# Reading an antibody interface with an SMI1/KNR4 protein

The target was an SMI1/KNR4 family (SUKH-1) protein from Eubacteriales, possibly a single domain of it. The site covered a helical face and the adjoining strands and loops, with both charged and hydrophobic side chains.

Target sequence: MYNFIKKTIDNYSISINEIRMVEKKFDIIFPKNLVDFFLKYNGAEIWLCEVNKNNNRYEVAELIPIKYGRLPVEKILRWDIDDGIVEKGMIPIARDRGGNVYYLSVKTGNIVLYYVDDIENPICISSNIDEFLENFIIKK

Starting antibody Fv: VH: QVQLVQSGAEVKKPGSSVKVSCKASGYSTNSVDLNWVRQAPGQGLEWMGEIFLGDLSTYYNEKFKAKATITADKSTSTAYMELSSLRSEDTAVYYCARIRFLSNSGLDYWGQGTTVTVSS VL: DIQMTQSPSSLSASVGDRVTITCRASQDIRFLLNWYQQKPGKAPKLLIYYANKLQSGVPSRFSGSGSGTDFTFTISSLQPEDIATYFCQQTYSNSVTFGGGTKVEIK

Predicted structure:
């Protein structure tokens, strides 16, 4: 278990079938490493973290769950599709305290940070979800 | 730019029902997450529940689950809250408010409130 | 439900005073704590979200701090227009709760 995980939330566990239902509903195929991530860690509570990219530090405050919580993956996907803010195939996986969202691109596997106030200038943070999680540094 | 406009004040007798509306307009109204909050005279704020207009899913504060029914019409970006079997304790201002866009934390836009008065 | 205990319930202070309001959660809510201002007859207004983030357009004299169970809201220099009731709110639980409010008056 990663050191940045404060606790897992047992009643937030999801099944492979629940992930497949999200894929079908939004016409997105989740890469295997993302599926494995959700099966293990759906909505785990984390310490406040940062990730480093090009001498900049970017905050990570929450992992975004499927199904559970006030703002699960499904709500963000529905917003993105209905409002056209982020292109199809961008799966929300984490956010900071400013409301900015980290997405996994199904096309590239990259983790991309979108700023709520500057949607047109996203930042590629990591080349895959494993690299992203391995680079978490607990803040404070 | 974002506006939440609520229906007008209501005066009701005990035992009746009332339906309050909240229309969202402006940017990002297609899939807004609307919350209902009540405030009895001289009292604090109580969260009643929410509806996500993207798929019409709802979540209720257990205290109000038997009292309130939250619905919406996605085509008009309008949420409704119906209060049943009204009692004098239901006299309050009822607000709708939205979750901060791309954030799960704050209610950043509020309707003007709808006063419901229950009196015999 | 997560109980939010807000202190004091009311206070009076002079213009220019530093005002401090506390909010205590019955369990660890991490950073998921908001502060609202409500003037008489008006809807609440979001001031602070995620414990210490200032909402756009809110004057910098307002600030928040804390994490876990103990949170503080501060007005660094009280102004006449700050007469209002202030509420904390947790959003850690799906069942959202507010603090009881703190009425702030000018002497």
């Amino acid at each position: 278990m990663y050191n940045f995980i404060k606790k897992t939330i047992d009643n937030y566990s999801i099944s492979i079938n629940e992930i497949r239902m999200v894929e079908k509903k939004f016409d997105i195929i989740f890469p295997k490493n993302l599926v494995d991530f959700f099966l293990k860690y759906n909505g785990a509570e984390i310490w406040l973290c940062e990730v480093n990219k090009n001498n900049n530090r970017y905050e990570v405050a929450e992992l975004i769950p499927i199904k559970y919580g006030r703002l699960p993956v499904e709500k963000i996907l529905r917003w993105d599709i209905d409002d056209g803010i982020v292109e199809k195939g961008m799966i929300p996986i984490a956010r900071d305290r400013g409301g900015n969202v980290y997405y996994l691109s199904v096309k590239t596997g990259n983790i991309v940070l979108y700023y709520v106030d500057d949607i047109e200038n996203p930042i590629c943070i990591s080349s895959n979800i494993d690299e992203f999680l391995e680079n978490f540094i607990i803040k404070k | 730019q974002v506006q939440l406009v609520q229906s007008g004040a209501e005066v009701k007798k005990p035992g009746s029902s009332v339906k309050v509306s909240c229309k969202a307009s402006g940017y990002s109204t297609n899939s807004v997450d609307l919350n209902w909050v009540r405030q009895a005279p001289g009292q604090g704020l109580e969260w009643m529940g929410e509806i996500f207009l993207g798929d019409l899913s709802t979540y209720y504060n257990e205290k109000f689950k038997a009292k309130a029914t939250i619905t919406a019409d996605k085509s008009t970006s309008t949420a409704y809250m119906e209060l049943s079997s009204l009692r004098s304790e239901d006299t309050a201002v009822y607000y709708c408010a939205r979750i901060r866009f791309l954030s799960n934390s704050g209610l950043d836009y509020w309707g003007q409130g709808t006063t419901v008065t229950v009196s015999s | 439900d997560i109980q939010m205990t807000q202190s004091p319930s009311s206070l009076s202070a002079s213009v220019g005073d530093r005002v401090t309001i506390t909010c205590r959660a019955s369990q660890d809510i991490r950073f998921l704590l908001n502060w609202y201002q409500q003037k008489p007859g008006k809807a609440p207004k979001l001031l602070i979200y995620y414990a210490n983030k200032l909402q756009s357009g809110v004057p910098s004299r307002f600030s928040g701090s804390g994490s876990g169970t103990d949170f503080t809201f501060t007005i660094s220099s009280l102004q006449p227009e700050d007469i209002a009731t202030y509420f904390c709110q947790q959003t850690y639980s799906n069942s959202v709760t507010f603090g009881g409010g703190t009425k702030v008056e000018i002497k």

Every structure and binding effect here was predicted by computer, and none was measured. Binder residues carry HC (heavy chain) or LC (light chain), while unprefixed residues belong to the target. Numbering is sequential along each chain and follows no antibody scheme. Each candidate was built on the baseline, the best design up to that point.

## The CDR loops around R70 and R97

The first candidate combined HC I99K, LC R30I and LC T91N. LC R30 had rested against E45 and hydrogen-bonded to the backbone of I46 and A61, while the other two grazed R70. When these swaps went in, predicted affinity fell sharply. No reliable pose emerged, but isoleucine could not have made arginine's side-chain hydrogen bonds, and a lysine near R70 may have been repelled.

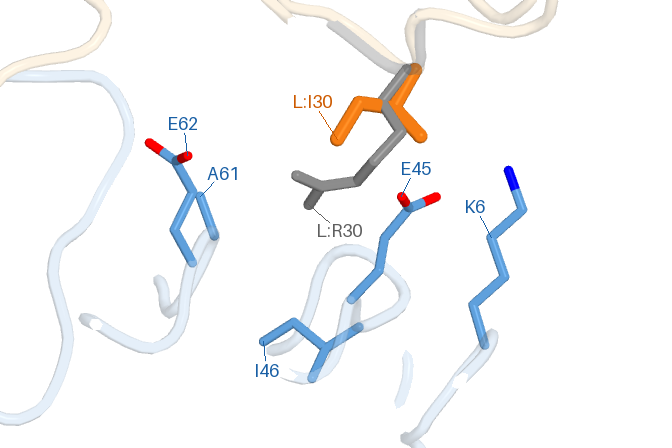
LC R30I is laid onto the earlier pose near E45, I46 and A61, with the old side chain gray, the new one orange and target residues blue. Only one of the repeated predictions is pictured each time, with dashes for its possible hydrogen bonds; some don't hold up in repeat predictions, and the text doesn't count them.

Next came HC S103T, LC Y49R and LC Y50F. LC Y50 had hydrogen-bonded to E62 and leaned on R97, LC Y49 had brushed R97 and G98, and HC S103 had brushed L71 and G99. Against the baseline, this was predicted to be a far poorer binder. Its placement was uncertain, though losing the hydroxyl that reached E62 was one plausible cost.

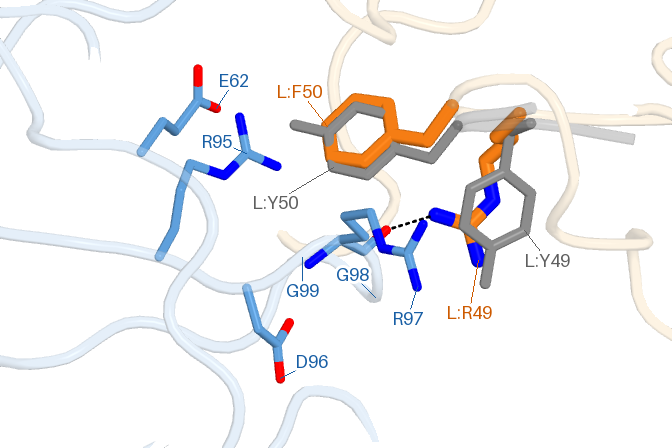
LC Y50F and LC Y49R are shown with E62, R97 and G98.

HC S31N, HC N35D and HC N104L followed. HC S31 had packed against W79 and hydrogen-bonded with it and D82, HC N35 had bonded to R70, and HC N104 had skimmed E62, R70, L71 and R95. This sequence was modelled as binding much more loosely. Without a dependable pose, I could only suspect that those hydrogen bonds were disturbed.

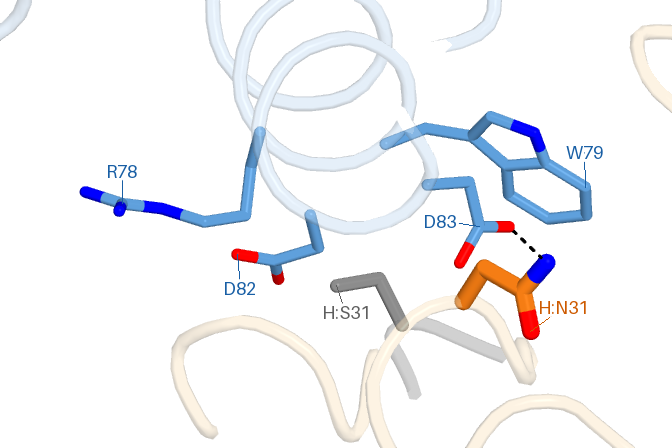
HC S31N is shown beside W79, D82 and D83.

HC S105E was a lone swap at a position with no steady target contact. Its predicted affinity was diminished versus the baseline. The glutamate lay against R70 but formed no salt bridge, so it may have given up water without enough in return.

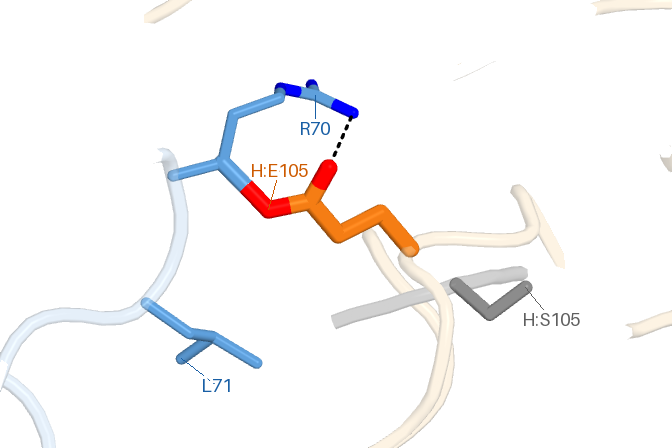
HC S105E is shown with R70 and L71.

Another candidate carried HC S31I, HC F52E and LC Y50Q. The serine had engaged W79 and D82, the phenylalanine had lain against K75 and R78, and the tyrosine had spanned E62 and R97. With these in the binder, computed affinity dropped steeply, and no trustworthy pose remained. Aromatic rings can cover the long side chains of lysine and arginine, so removing two may have outweighed any new charge attraction.

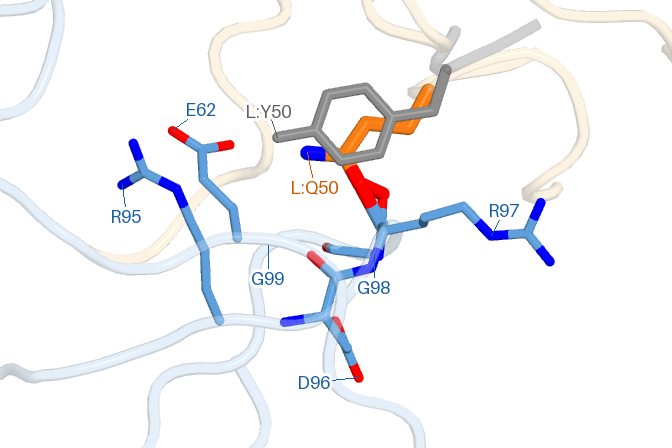
LC Y50Q is shown near E62, R95 and R97.

## CDR-H1, the helical face and nearby contacts

HC S31Y, HC E50D and HC G54E came together. HC S31 had met W79 and D82, HC E50 had formed salt bridges with R70 and K75, and HC G54 had just reached R78 and D82. The set was predicted to leave a much weaker binder than the baseline, with no clear pose. Aspartate may have been too short for both bridges, and the added glutamate may have repelled D82.

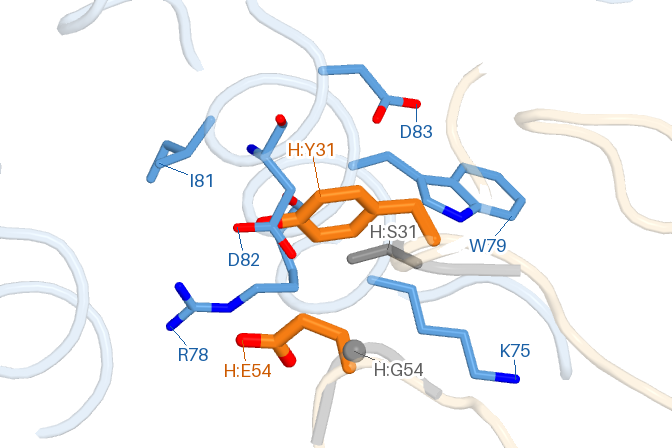
HC S31Y and HC G54E are overlaid on the earlier pose near R78, W79 and D82.

The next swaps were HC S103Y, LC Y50F and LC V96I. HC S103 had grazed L71 and G99, LC Y50 had contacted E62 and R97, and LC V96 had rested on R70. The resulting sequence was computed to bind far more loosely and could not be placed reliably. Again the hydroxyl facing E62 was gone and HC position 103 had grown, and either could have mattered.

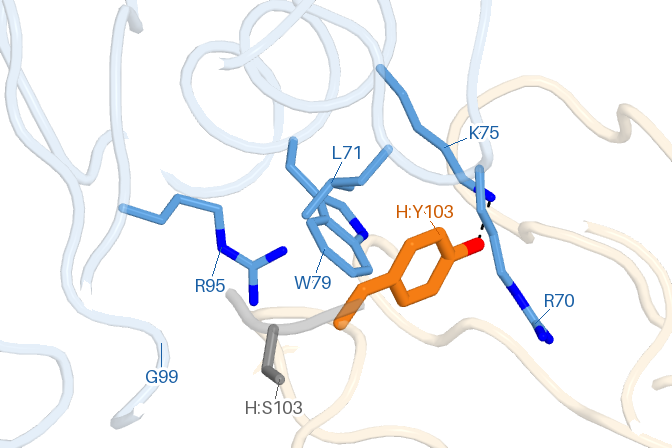
HC S103Y is shown among L71, W79, R95 and G99.

HC S31Y then appeared with HC E50Q and HC I99K, replacing the serine at W79 and D82, the glutamate bridging R70 and K75, and an isoleucine at the edge of R70. Predicted affinity stood far below the baseline. No pose was convincing, but removing an acid and adding a base probably suited this positive patch poorly.

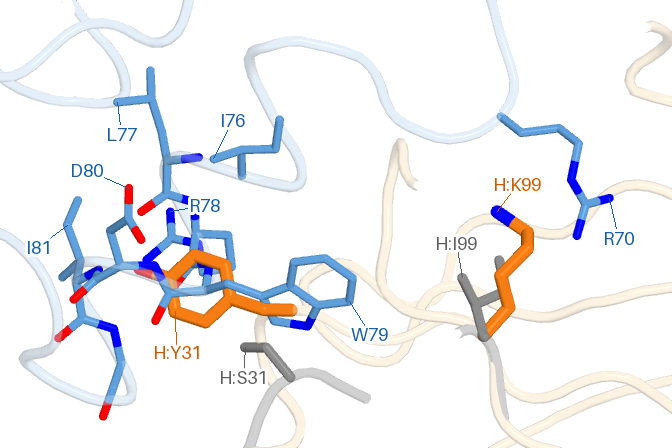
HC S31Y and HC I99K are laid onto the earlier pose with R70, W79 and D82.

HC S31I, LC Y49R and LC S93V changed that same serine, a tyrosine brushing R97 and G98, and a serine brushing R70. Putting them in lowered predicted affinity greatly. LC R49 lay against G98 and bonded to its backbone, and LC V93 still only grazed R70. However, HC I31 held no steady contact, and LC Y92 lost its packing against E45. Those losses probably outweighed the gain.

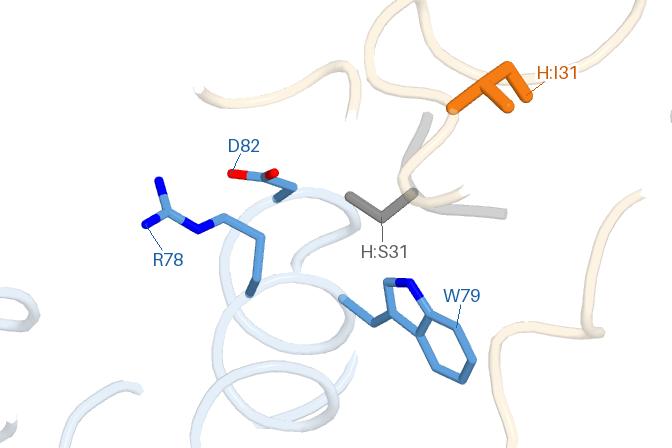
HC S31I is shown with R78, W79 and D82.

HC S28G, on its own, removed a serine that had hydrogen-bonded to D83. Against the baseline, still the starting design, it was predicted to give a better binder, and it was carried forward. The glycine made only glancing contact with W79 and D83, so the contacts did not explain the gain. Extra backbone freedom may have helped the loop settle.

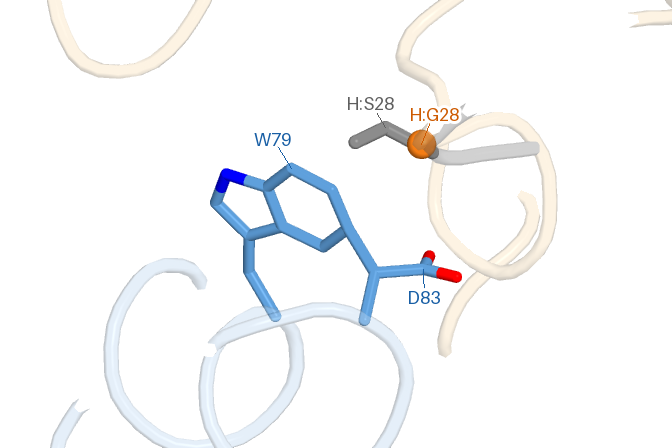
HC S28G is shown beside W79 and D83.

Onto that baseline went HC S31Y, HC I99Q and LC S93D. HC S31 had packed against W79 and bonded to D82, and the other two had lightly touched R70. This sequence was expected to bind much less tightly. Its pose was unresolved, though tyrosine may have been too bulky for the serine's place.

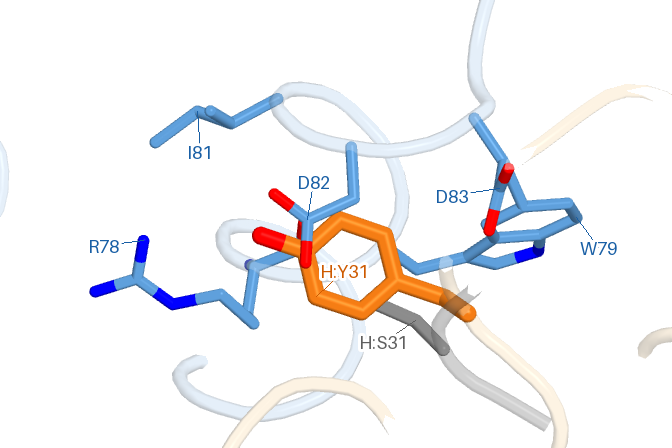
HC S31Y is overlaid on the earlier pose near W79, D82 and D83.

## CDR-H3 and the loops flanking it

HC F101H, HC L102F and LC K53T were tried together. HC F101 had contacted W79 and V116, HC L102 had contacted I76, W79 and V101, and LC K53 had pressed against the similarly charged R97. Predicted affinity improved, and all three swaps joined the baseline.

HC H101 packed against W79 and I85 and hydrogen-bonded to D80, while HC F102 reached I85, V101, Y103, V116 and I119. LC T53 stayed against R97 and bonded to its backbone. Elsewhere, HC G28 and HC T29 gained backbone hydrogen bonds to W79 and D83 respectively, and HC V32 met W79. Broader hydrophobic coverage and less charge repulsion were both plausible reasons, but no swap could be credited alone.

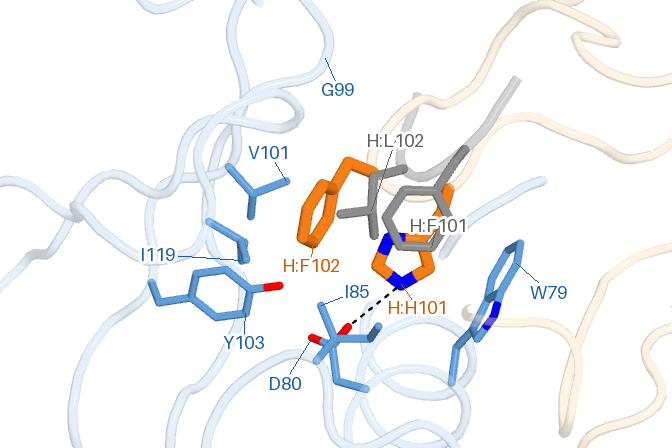
HC L102F and HC F101H are shown with W79, D80, I85, V101, Y103 and I119.

HC S31E, HC E50K and LC F31L followed. HC S31 had engaged W79, D82 and D83, HC E50 had bridged R70 and K75, and LC F31 had covered A61 and R97. Once these went in, modelled affinity plunged, leaving no dependable pose. Charge was a likely culprit, since the swaps put an acid near two aspartates and a base near two bases.

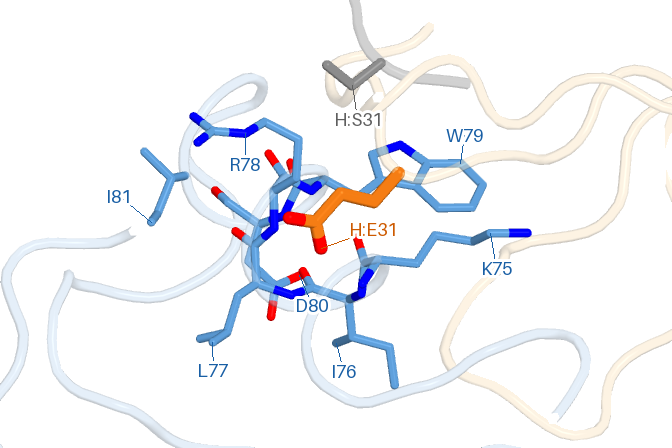
HC S31E is laid onto the earlier pose near R78, W79 and D80.

Then came HC R100T, HC S103G and LC N52S. HC R100 had bonded to the G98 backbone, HC S103 had skimmed L71, R95 and G99, and LC N52 had skimmed R97. This candidate was predicted to outdo the baseline, and it took over that role.

HC G103 made a backbone hydrogen bond to R95, whereas HC T100 only grazed W79 and LC S52 only grazed R97. HC I99 shifted its packing from W79 to L71, HC Y27 left I85, and LC Y50 lost a bond to R95. Smaller side chains may have let CDR-H3 sit more comfortably, though the individual contributions were not separated.

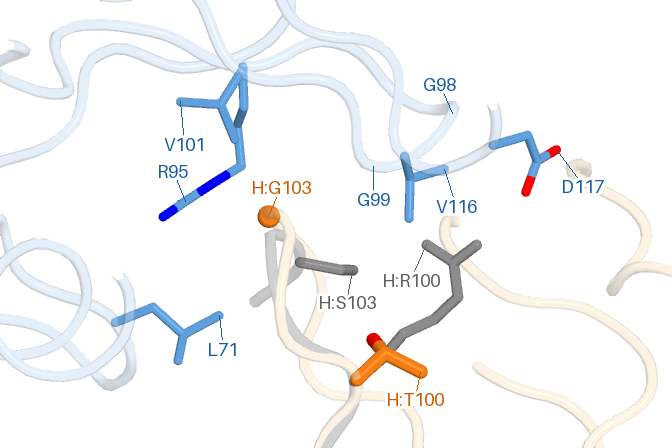
HC S103G and HC R100T are shown with L71, R95, G98 and G99.

Another set comprised HC S31K, LC R30Y and LC F31Y. HC S31 had held W79, D82 and D83, LC R30 had contacted E45 and A61 and salt-bridged E62, and LC F31 had covered A61, E62 and R97. The sequence bound far more loosely in the prediction, and its placement was unclear. Losing the E62 bridge probably hurt, and lysine may have been too long despite the nearby acids.

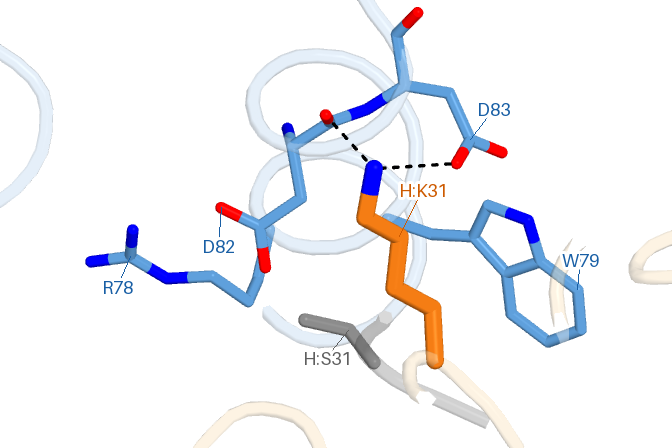
HC S31K is shown beside W79, D82 and D83.

HC E50L, HC T100I and HC F102Y replaced the acid bridging R70 and K75, a threonine grazing W79, and the ring covering I85, V101, V116 and I119. Computed affinity was greatly diminished versus the baseline. HC L50 scarcely reached R70, and HC I100 had no steady partner. HC Y102 kept V101 but moved toward I76, W79 and D80, hydrogen-bonding to D80 and Y103. The HC G103 bond to R95 disappeared, as did packing of HC H101 against I85 and HC N30 against D83. The new bonds apparently could not repay the lost salt bridges and packing.

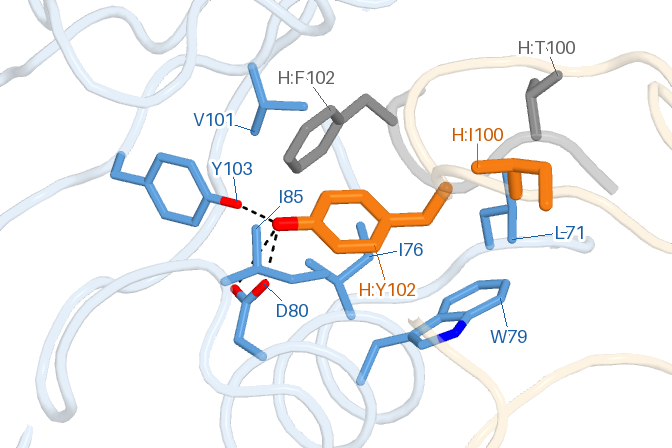
HC F102Y and HC T100I are shown with I76, W79, D80 and Y103.

HC I99T, HC N104Y and LC V96W changed residues that had, respectively, leaned on L71, brushed L71 and G99, and leaned on R70. When they were introduced, predicted affinity fell a long way. HC T99 had no steady contact, HC Y104 just reached R95, and LC W96 stayed against R70. New contacts linked HC S31 to W79, HC D33 to K75 and HC W47 to R70, but HC N30 lost its hydrogen bonds and packing with D83. The larger rings may have shifted the Fv on the site.

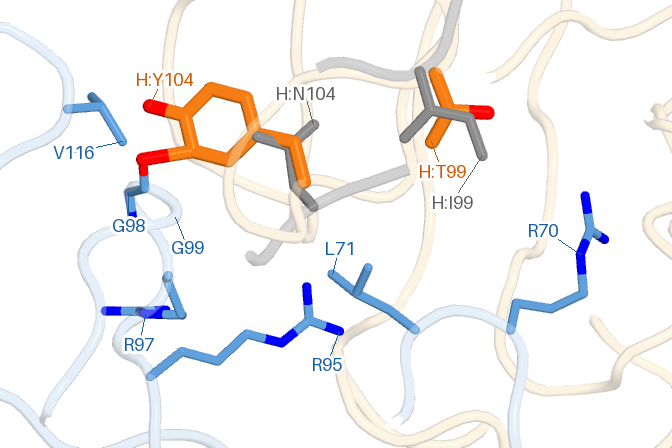
HC N104Y and HC I99T are shown near R70, L71 and R95.

## The interface as a whole

The best design carried HC S28G, HC R100T, HC F101H, HC L102F, HC S103G, LC N52S and LC K53T. It was predicted to bind far better than the start, with a confidently modelled interface.

Final sequence: VH: QVQLVQSGAEVKKPGSSVKVSCKASGYGTNSVDLNWVRQAPGQGLEWMGEIFLGDLSTYYNEKFKAKATITADKSTSTAYMELSSLRSEDTAVYYCARITHFGNSGLDYWGQGTTVTVSS VL: DIQMTQSPSSLSASVGDRVTITCRASQDIRFLLNWYQQKPGKAPKLLIYYASTLQSGVPSRFSGSGSGTDFTFTISSLQPEDIATYFCQQTYSNSVTFGGGTKVEIK

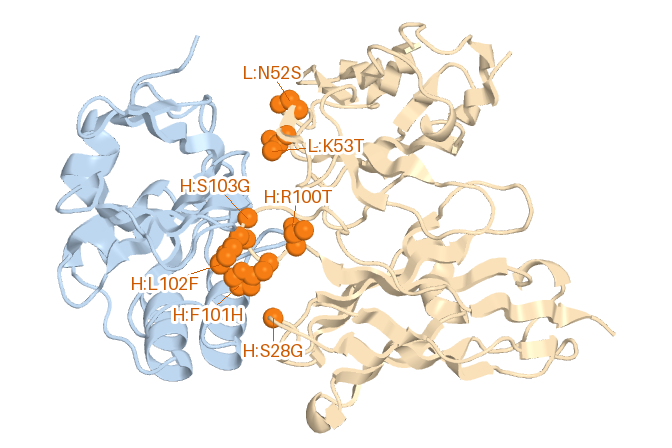
The whole final complex is shown with the target pale blue, the binder pale orange and the side chains that differ from the start as orange spheres.

Along the helical face, the predictions favored compact residues at W79, D82 and D83, namely HC G28, HC N30, HC S31 and HC V32. They retained the acids HC D33 and HC E50 at the patch formed by R70 and K75, with polar HC N35 and aromatic HC F52 alongside. In CDR-H3, the favored combination put HC H101 on W79 and I85, HC F102 on the hydrophobic surface of I85, V101, V116 and I119, and the backbone of HC G103 beside R95. On the light chain, it kept basic LC R30 and the LC Y50 hydroxyl at E62, with aromatic rings and neutral LC T53 around R97.

The predictions disfavored every candidate that enlarged HC S31 or HC S103, or replaced HC E50, HC I99, LC R30 or LC Y50. Those swaps always came with others, so they are cautions rather than proven causes. Only HC S105E was disfavored in isolation, which suggested that placing an acid near R70 is not enough without the geometry for a salt bridge.